# Substitutions in an antibody Fv against an HD domain protein

The target is an HD domain protein from unclassified Caudoviricetes.

Target sequence: MDQVLKAQMVAQFYHGDQKHGGYPYEYHLEMVVKKVEDLYPESPKLKLLQQVAWLHDVVEDTDIDPQFLLEEFGAEVTNAVMVVSKIEGEDLYDYYDRVATNKLAFKVKVADTLSNLEQSCKESMTKRIFKYTNQIQELYGRK

Starting Fv, numbered sequentially along each chain: VH: EVQLVESGGGLVQPGGSLRLSCAASGLTISSYSMRWVRQAPGKGLEWVSLINSRGLIRYADSVKGRFIISRHNSKNILYLQMNSLRAEDTAVYFCARHGYLDSRYVWGQGTAVTVSA VL: DIQLTQSPSFLSASVGDRVTITCRASQGFSYLYAWYQQKPGRAPKLLIYAASRLQSGVPSRFSGSGSGTVFTLTISSLQPEDFATYYCQQAFSYDLTFGQGTKLEIK

Modelled complex:
């Protein structure tokens, strides 16, 4: 099975009826994947980036088992998903520091942040615009 | 407040059966990975079984084929059906909610099972 | 099949001592490790999750550290209520493997 398609199917299955801003969560994930493709079209790891983008919230938002990710997607994808997953109550600076340690996780988090910023601008959600603008600055401040 | 309360333990003869229940409050069992963990007298903790929100079920090798984990979603109860019980199944059985990235690891107080002739 | 080996298995210490318990995993899996305290007749109590994060309500004298295959639990100044058995746990695999335990006794 194509690994990017498998990642999409696993994400859809575990997120289920979850919503993001009133839309199915799959819509958000698709926008992040498209942003990855737009930002990093020449990356030799584009297929891995696409897999991480589809899966980047499954551990954070669902009860998927990390061993399942390892078995289906391998260590590189799984490690990036674990790094990009925010631990409950984690200090945001500690989280950004951790994300910066993994190139796949960093790139996917940038794509995630830009996708959310774009949507926030379309909806005129000022607090979210400030949030995601600050998040981009914090991420790039660590590179 | 989240609480897990186990019941159904007791004394049973080898080869017998027993069904444990875990009633949950403040937590929707069907939304989380739920587990049974046991502890034999004077021994350490041993994982027994899990069921997650998507119906993935796993068992320890020592109980596979004899124990059946299940849940009743509308009653919010987790079950462990224990068949063909052996002396080595003697333990306190805990039900637990286990997370991966959060601090909401919740354990019940346990229910004692004694398998003795 | 992940195996967790704790050292020491038994520890005798005095109030005020600094104690360290080590957990060695047969395979390294991310930061998904936890430490539990258990007193006789009681359910295990979570102390540390995600290798180093202190559970709410747990005293700050407890700390966790480590990565890969080696993780430690440290109690900076032992108190009378800290005499218990301590377990490490990996939370990456389905089976939630536990270490064999470390019994901490008063000297």
């Amino acid at each position: 099975m194509d690994q990017v398609l498998k990642a999409q199917m696993v994400a859809q299955f575990y997120h289920g009826d979850q919503k993001h801003g009133g839309y199915p969560y799959e819509y958000h994930l698709e926008m992040v994947v498209k942003k990855v493709e737009d930002l990093y079209p020449e990356s030799p790891k584009l297929k891995l980036l696409q897999q991480v983008a589809w899966l980047h919230d499954v551990v954070e938002d669902t009860d998927i088992d990390p061993q399942f990710l390892l078995e289906e997607f391998g260590a590189e994808v799984t490690n990036a998903v674990m790094v990009v997953s925010k631990i409950e109550g984690e200090d945001l600076y500690d989280y950004y520091d951790r994300v910066a340690t993994n190139k796949l996780a960093f790139k996917v988090k940038v794509a995630d942040t830009l996708s959310n910023l774009e949507q926030s601008c379309k909806e005129s959600m000022t607090k979210r615009i400030f949030k995601y603008t600050n998040q981009i600055q914090e991420l790039y401040g660590r590179k | 407040e989240v609480q897990l309360v186990e019941s159904g333990g007791g004394l049973v003869q080898p080869g017998g059966s027993l069904r444990l229940s875990c009633a949950a409050s403040g937590l929707t069992i069907s939304s989380y990975s739920m587990r049974w963990v046991r502890q034999a007298p004077g021994k350490g903790l041993e994982w027994v079984s899990l069921i997650n929100s998507r119906g993935l079920i796993r068992y320890a090798d020592s109980v596979k084929g004899r124990f059946i984990i299940s849940r009743h979603n509308s009653k919010n109860i987790l079950y462990l059906q224990m068949n063909s019980l052996r002396a080595e199944d003697t333990a306190v059985y805990f039900c637990a909610r286990h997370g991966y990235l959060d601090s909401r690891y919740v354990w019940g107080q346990g229910t004692a099972v004694t398998v003795s002739a | 099949d992940i195996q967790l080996t704790q050292s020491p298995s038994f520890l005798s210490a005095s109030v005020g001592d600094r104690v360290t318990i080590t957990c060695r995993a047969s395979q390294g899996f991310s930061y998904l490790y936890a430490w539990y305290q258990q007193k006789p007749g009681r359910a295990p109590k979570l102390l540390i999750y995600a290798a180093s994060r202190l559970q709410s309500g747990v005293p700050s004298r407890f700390s966790g550290s480590g990565s890969g295959t080696v993780f430690t639990l440290t109690i900076s100044s032992l108190q009378p209520e800290d005499f218990a058995t301590y377990y490490c746990q990996q939370a990456f695999s389905y089976d939630l493997t536990f270490g064999q335990g470390t019994k901490l006794e008063i000297k």

All structures and outcomes here are computed predictions, not measurements, and real binding may differ.

## 1. VH S53A and S103Y

VH Ser53 hydrogen-bonds to target Asp63 through both side chain and backbone, and the VH Ser103 backbone bonds to target Glu88. After these substitutions, the Fv is predicted to bind far more loosely. No reliable pose emerges, so losing the bond from the VH Ser53 hydroxyl is only a possible cause. The starting Fv remains the parent sequence.

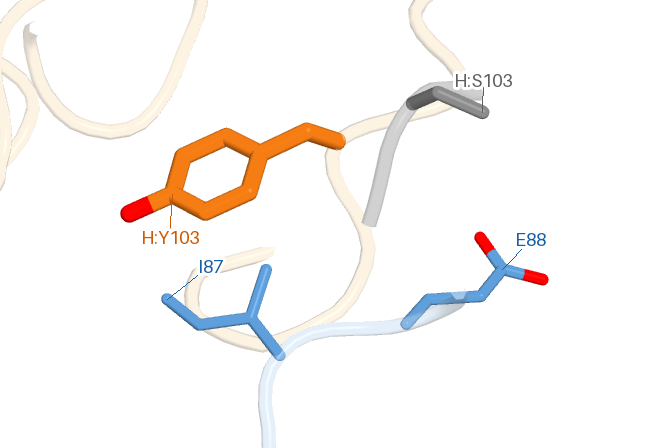
VH S103Y is overlaid on the parent pose near target Ile87 and Glu88 (old side chain gray, new orange, target blue). Dashes in these pictures mark polar contacts in a single prediction; the text counts only contacts that most of the models share.

## 2. VH R54K and R104K

VH Arg54 lies against target Phe13 and Tyr14, bonding to both backbones, while VH Arg104 forms a salt bridge with target Glu88. Relative to the parent sequence, predicted binding is stronger, and both substitutions are kept. VH Lys54 retains all but the Tyr14 bond, and VH Lys104 only grazes Glu88. Both charges are preserved, but the contacts do not explain the gain.

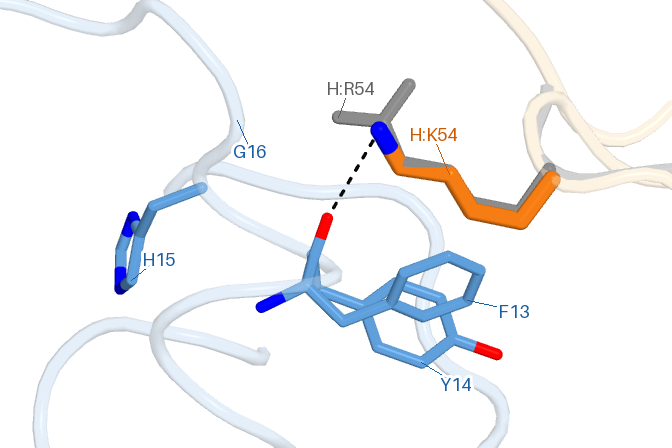
VH R54K is shown with target Phe13, Tyr14, His15 and Gly16.

## 3. VH Y100R and S103P, VL A91L

VH Tyr100 bonds to target Asp65 and touches Pro66, VH Ser103 bonds to target Glu88, and VL Ala91 has no stable contact. Together, the substitutions appear to favor modelled binding and are carried forward. VH Arg100 bonds to the target Ile64 backbone, VH Pro103 rests against Glu88, and VL Leu91 brushes Pro66. A cation may suit this acidic loop, although VH Arg35 loses its salt bridge to target Asp65.

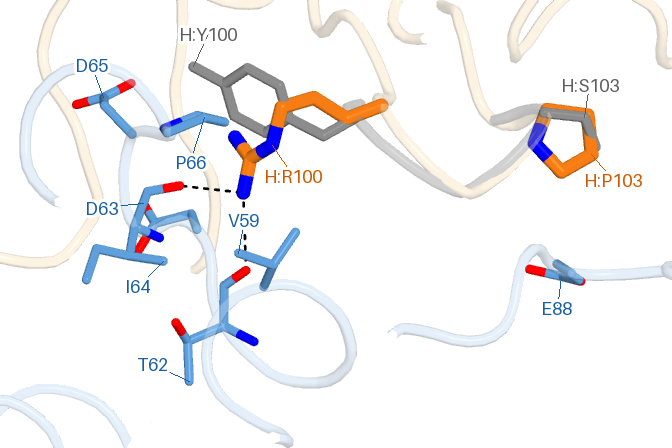
VH Y100R and S103P are shown with target Ile64, Asp65, Pro66 and Glu88.

## 4. VH Y32H, VL Y33L

VH Tyr32 grazes target Asp63, and VL Tyr33 has no persistent contact. This candidate's computed binding is stronger than that of the parent sequence, which it replaces. Neither new residue adds contacts, but VH Arg100 gains a bond to the target Val59 backbone and VL Ser93 meets target Gln67, while some other contacts lapse. The benefit may be indirect.

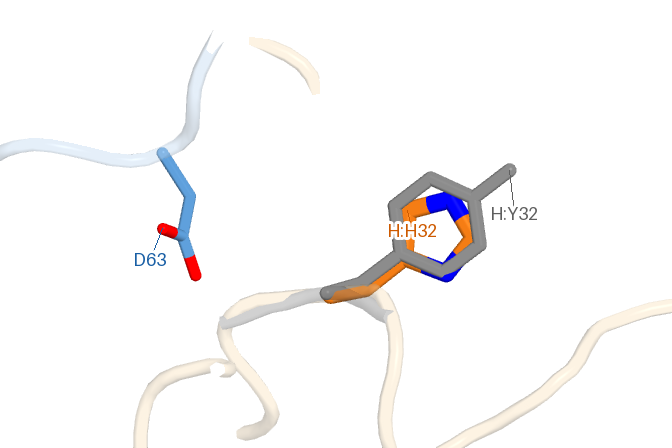
VH Y32H is shown with target Asp63.

## 5. VH S33A, L101Y and D102G

VH Ser33 brushes target Asp63. VH Leu101 contacts target Val59 and Glu60 and pairs backbones with Glu88, which VH Asp102 touches despite their like charges. The effect is that predicted binding gets much weaker, so the parent sequence stands. VH Ala33 still brushes Asp63, VH Tyr101 shifts to target Ile87 without the backbone bond, and VH Gly102 disengages. Losing the leucine's anchorage may outweigh any relief of repulsion.

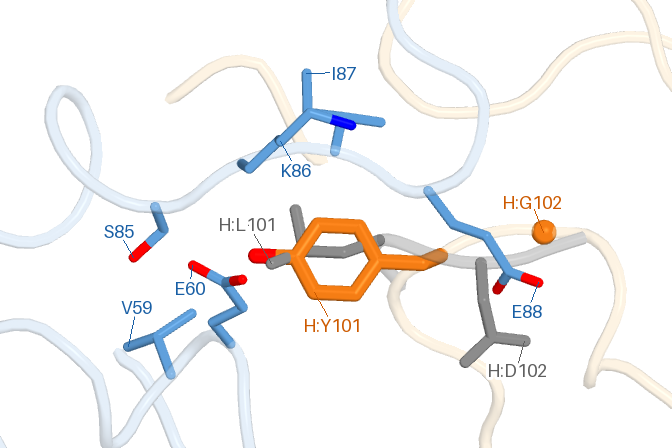
VH L101Y and D102G are shown with target Val59, Glu60, Ile87 and Glu88.

## 6. VL R53F and F92L

VL Arg53 touches target Ile87 and bonds to the Gly89 backbone, while VL Phe92 covers target Pro66, Gln67, Leu70 and Thr78. For this candidate, predicted affinity declines, and neither substitution is kept. VL Phe53 lies along the loop but cannot donate the hydrogen bond. VL Leu92 preserves a backbone bond with Gln67 yet packs only against Pro66, suggesting that it underfills this patch.

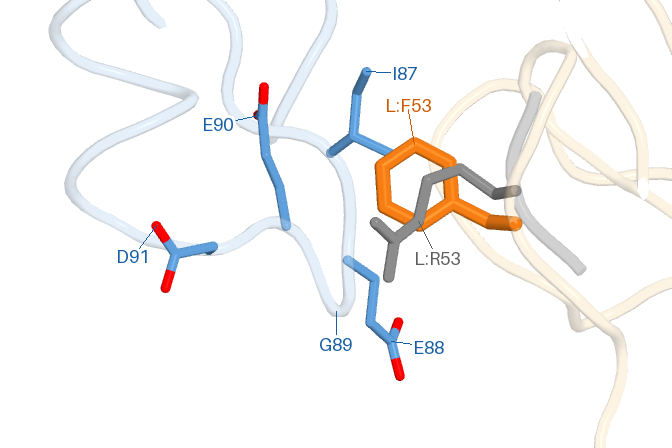
VL R53F is shown with target Ile87, Gly89 and Glu90.

## 7. VH S53G, K54F and R100V, VL A50S

VH Ser53 bonds to target Asp63, VH Lys54 to the target Phe13 backbone, and VH Arg100 to the backbones of target Val59, Thr62 and Ile64. VL Ala50 touches target Ile87. With these substitutions, the Fv is expected to bind far more loosely, and the parent sequence stays. The new VH residues touch the target without those bonds, while VL Ser50 still meets Ile87. Nonpolar contact apparently cannot replace this polar network.

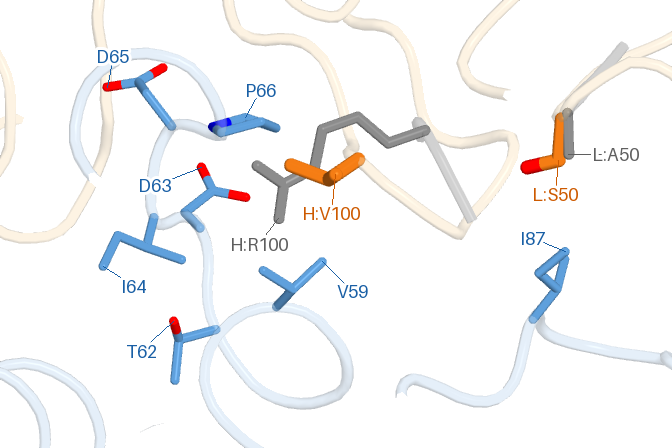
VH R100V and VL A50S are shown with target Val59, Thr62, Ile64, Pro66 and Ile87.

## 8. VH L101I and P103Y

VH Leu101 rests on target Val59 and Glu60, and VH Pro103 on target Glu88. Against the parent sequence, expected binding is far weaker, so both substitutions are dropped. VH Ile101 keeps the backbone bond with Glu88, but VH Tyr103 takes over the Val59 contact and VH Arg100 loses its bonds to the target backbone. The added bulk and altered branching may distort CDR-H3.

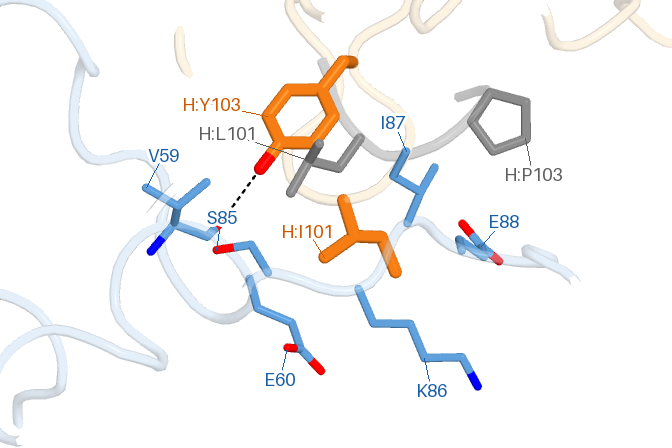
VH L101I and P103Y are shown with target Val59, Glu60 and Glu88.

## 9. VL L32S and Y94T

VL Leu32 contacts target Pro66 and Met82, and VL Tyr94 lies against target Asp65. Jointly, the substitutions appear to strongly disfavor modelled binding and are discarded. The Fv cannot be placed with confidence, perhaps because smaller, polar side chains bury too little surface.

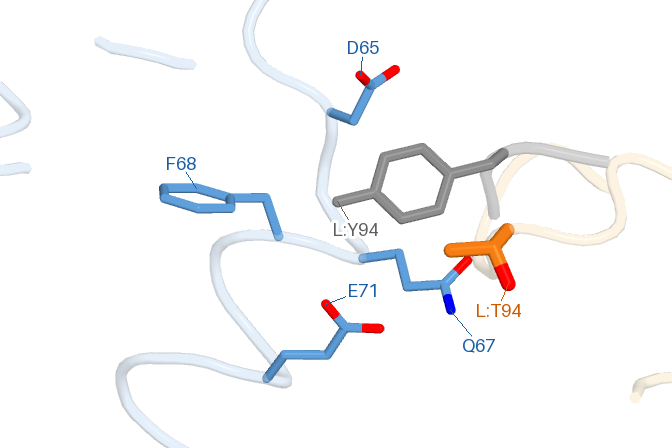
VL Y94T is overlaid on the parent pose near target Asp65, Gln67, Phe68 and Glu71.

## 10. VH K54G, VL F92A and Y94G

VH Lys54 contacts target Phe13 and Tyr14, VL Phe92 covers the patch around target Pro66 and Leu70, and VL Tyr94 meets target Asp65. This candidate's predicted binding is far weaker than that of the parent sequence, which is retained. Its pose is uncertain, plausibly because the truncations remove packing from both chains at once.

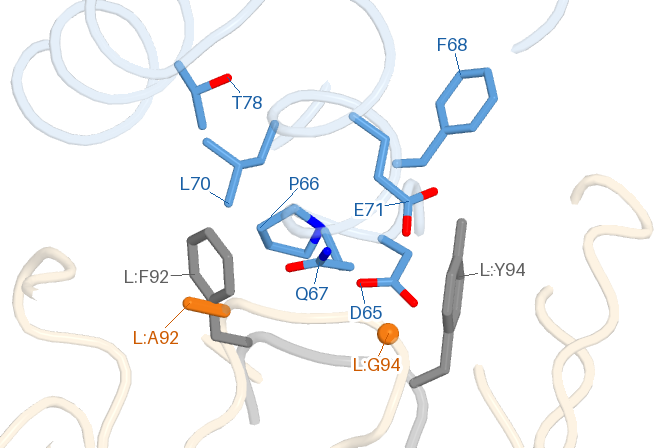
VL F92A and Y94G are shown with target Asp65, Pro66, Gln67 and Leu70.

## 11. VH R100K and P103S, VL R53K and D95S

VH Arg100 and VL Arg53 bond to the target backbone, VH Pro103 touches target Glu88, and VL Asp95 has no stable contact. Modelled binding becomes neither stronger nor weaker, and the parent sequence is unchanged. VH Lys100 still bonds to target Thr62 and Ile64, VL Lys53 still bonds to target Gly89, and VH Ser103 adds bonds to Glu88. VL Ser95 remains unengaged. Lysine seems an adequate cationic donor at both arginine sites.

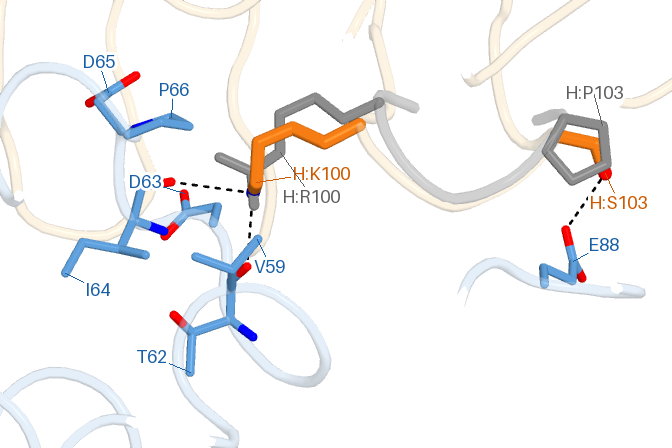
VH R100K and P103S are shown with target Val59, Thr62, Ile64 and Glu88.

## 12. VH K54M and L101Q, VL F92I

VH Lys54 bonds to target Phe13, VH Leu101 contacts target Val59 and Glu60, and VL Phe92 sits against target Pro66 and Leu70. For this candidate, computed affinity declines sharply, and nothing is carried forward. No dependable pose results. The lost donor, the polar replacement for leucine and the missing ring could each contribute.

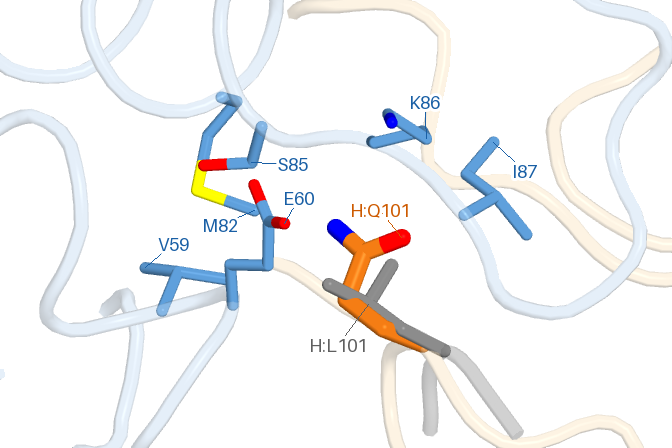
VH L101Q is shown with target Val59, Glu60, Ser85 and Ile87.

## 13. VL A50S and R53E

VL Ala50 and Arg53 both touch target Ile87, and the arginine bonds to the target Gly89 backbone. After these substitutions, the Fv is predicted to bind far more loosely, so the parent sequence stands. The pose is unresolved, but glutamate would probably be repelled by target Glu88, Glu90 and Asp91. The serine may also contribute.

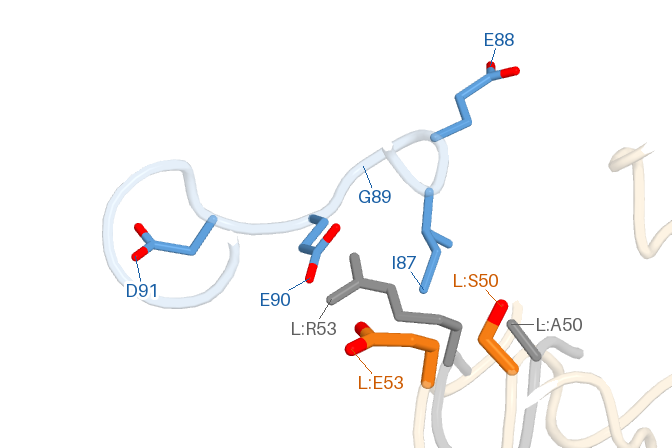
VL R53E and A50S are overlaid on the parent pose near target Ile87 through Asp91.

## 14. VH H32Y and H98D, VL S30N and L96G

VH His32 grazes target Asp63, VL Ser30 touches target Met82, and VH His98 and VL Leu96 lack stable contacts. Compared with the parent sequence, predicted binding is stronger, and the substitutions are kept. VL Asn30 retains Met82 and adds a hydrogen bond to target Asn79, while contacts at the other substituted sites are unchanged. Elsewhere, VH Ser33 and VL Tyr94 gain backbone bonds to target Asp63 and Asp65, respectively. The longer amide may help, though its effect is not isolated.

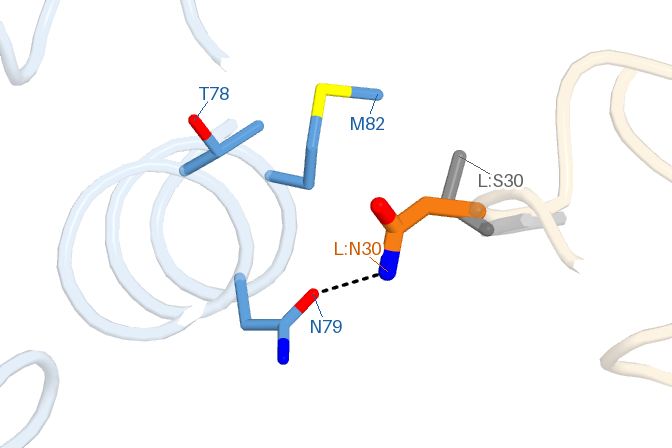
VL S30N is shown with target Thr78, Asn79 and Met82.

## What the predictions favor

Candidate 14 is the best overall, with far stronger predicted binding than the starting Fv.

Final sequence: VH: EVQLVESGGGLVQPGGSLRLSCAASGLTISSYSMRWVRQAPGKGLEWVSLINSKGLIRYADSVKGRFIISRHNSKNILYLQMNSLRAEDTAVYFCARDGRLDPKYVWGQGTAVTVSA VL: DIQLTQSPSFLSASVGDRVTITCRASQGFNYLLAWYQQKPGRAPKLLIYAASRLQSGVPSRFSGSGSGTVFTLTISSLQPEDFATYYCQQLFSYDGTFGQGTKLEIK

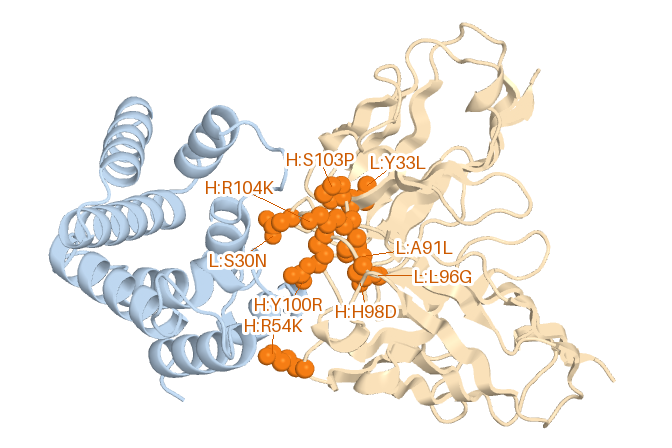
The final complex shows the target in pale blue, the Fv in pale orange and side chains differing from the start as orange spheres.

The predictions favor cationic hydrogen-bond donors facing the target's acidic loops and exposed backbone: arginine or lysine at VH 100 and VL 53, and lysine at VH 54 and 104, the latter forming a salt bridge with target Glu88 in the final model. Serines at VH 33 and 53 suit target Asp63, and VL Asn30 suits target Asn79.

Favored packing comes from VH Leu101 against target Val59, VL Tyr31 and Leu32 against target Met82, VL Ala50 against target Ile87, and aromatic VL Phe92 and Tyr94 along target Asp65 to Leu70. Although every substitution is tested in combination, the predictions argue against shrinking these aromatics, replacing VH Leu101, removing the donors, or placing tyrosine at VH 103 or an acidic residue at VL 53.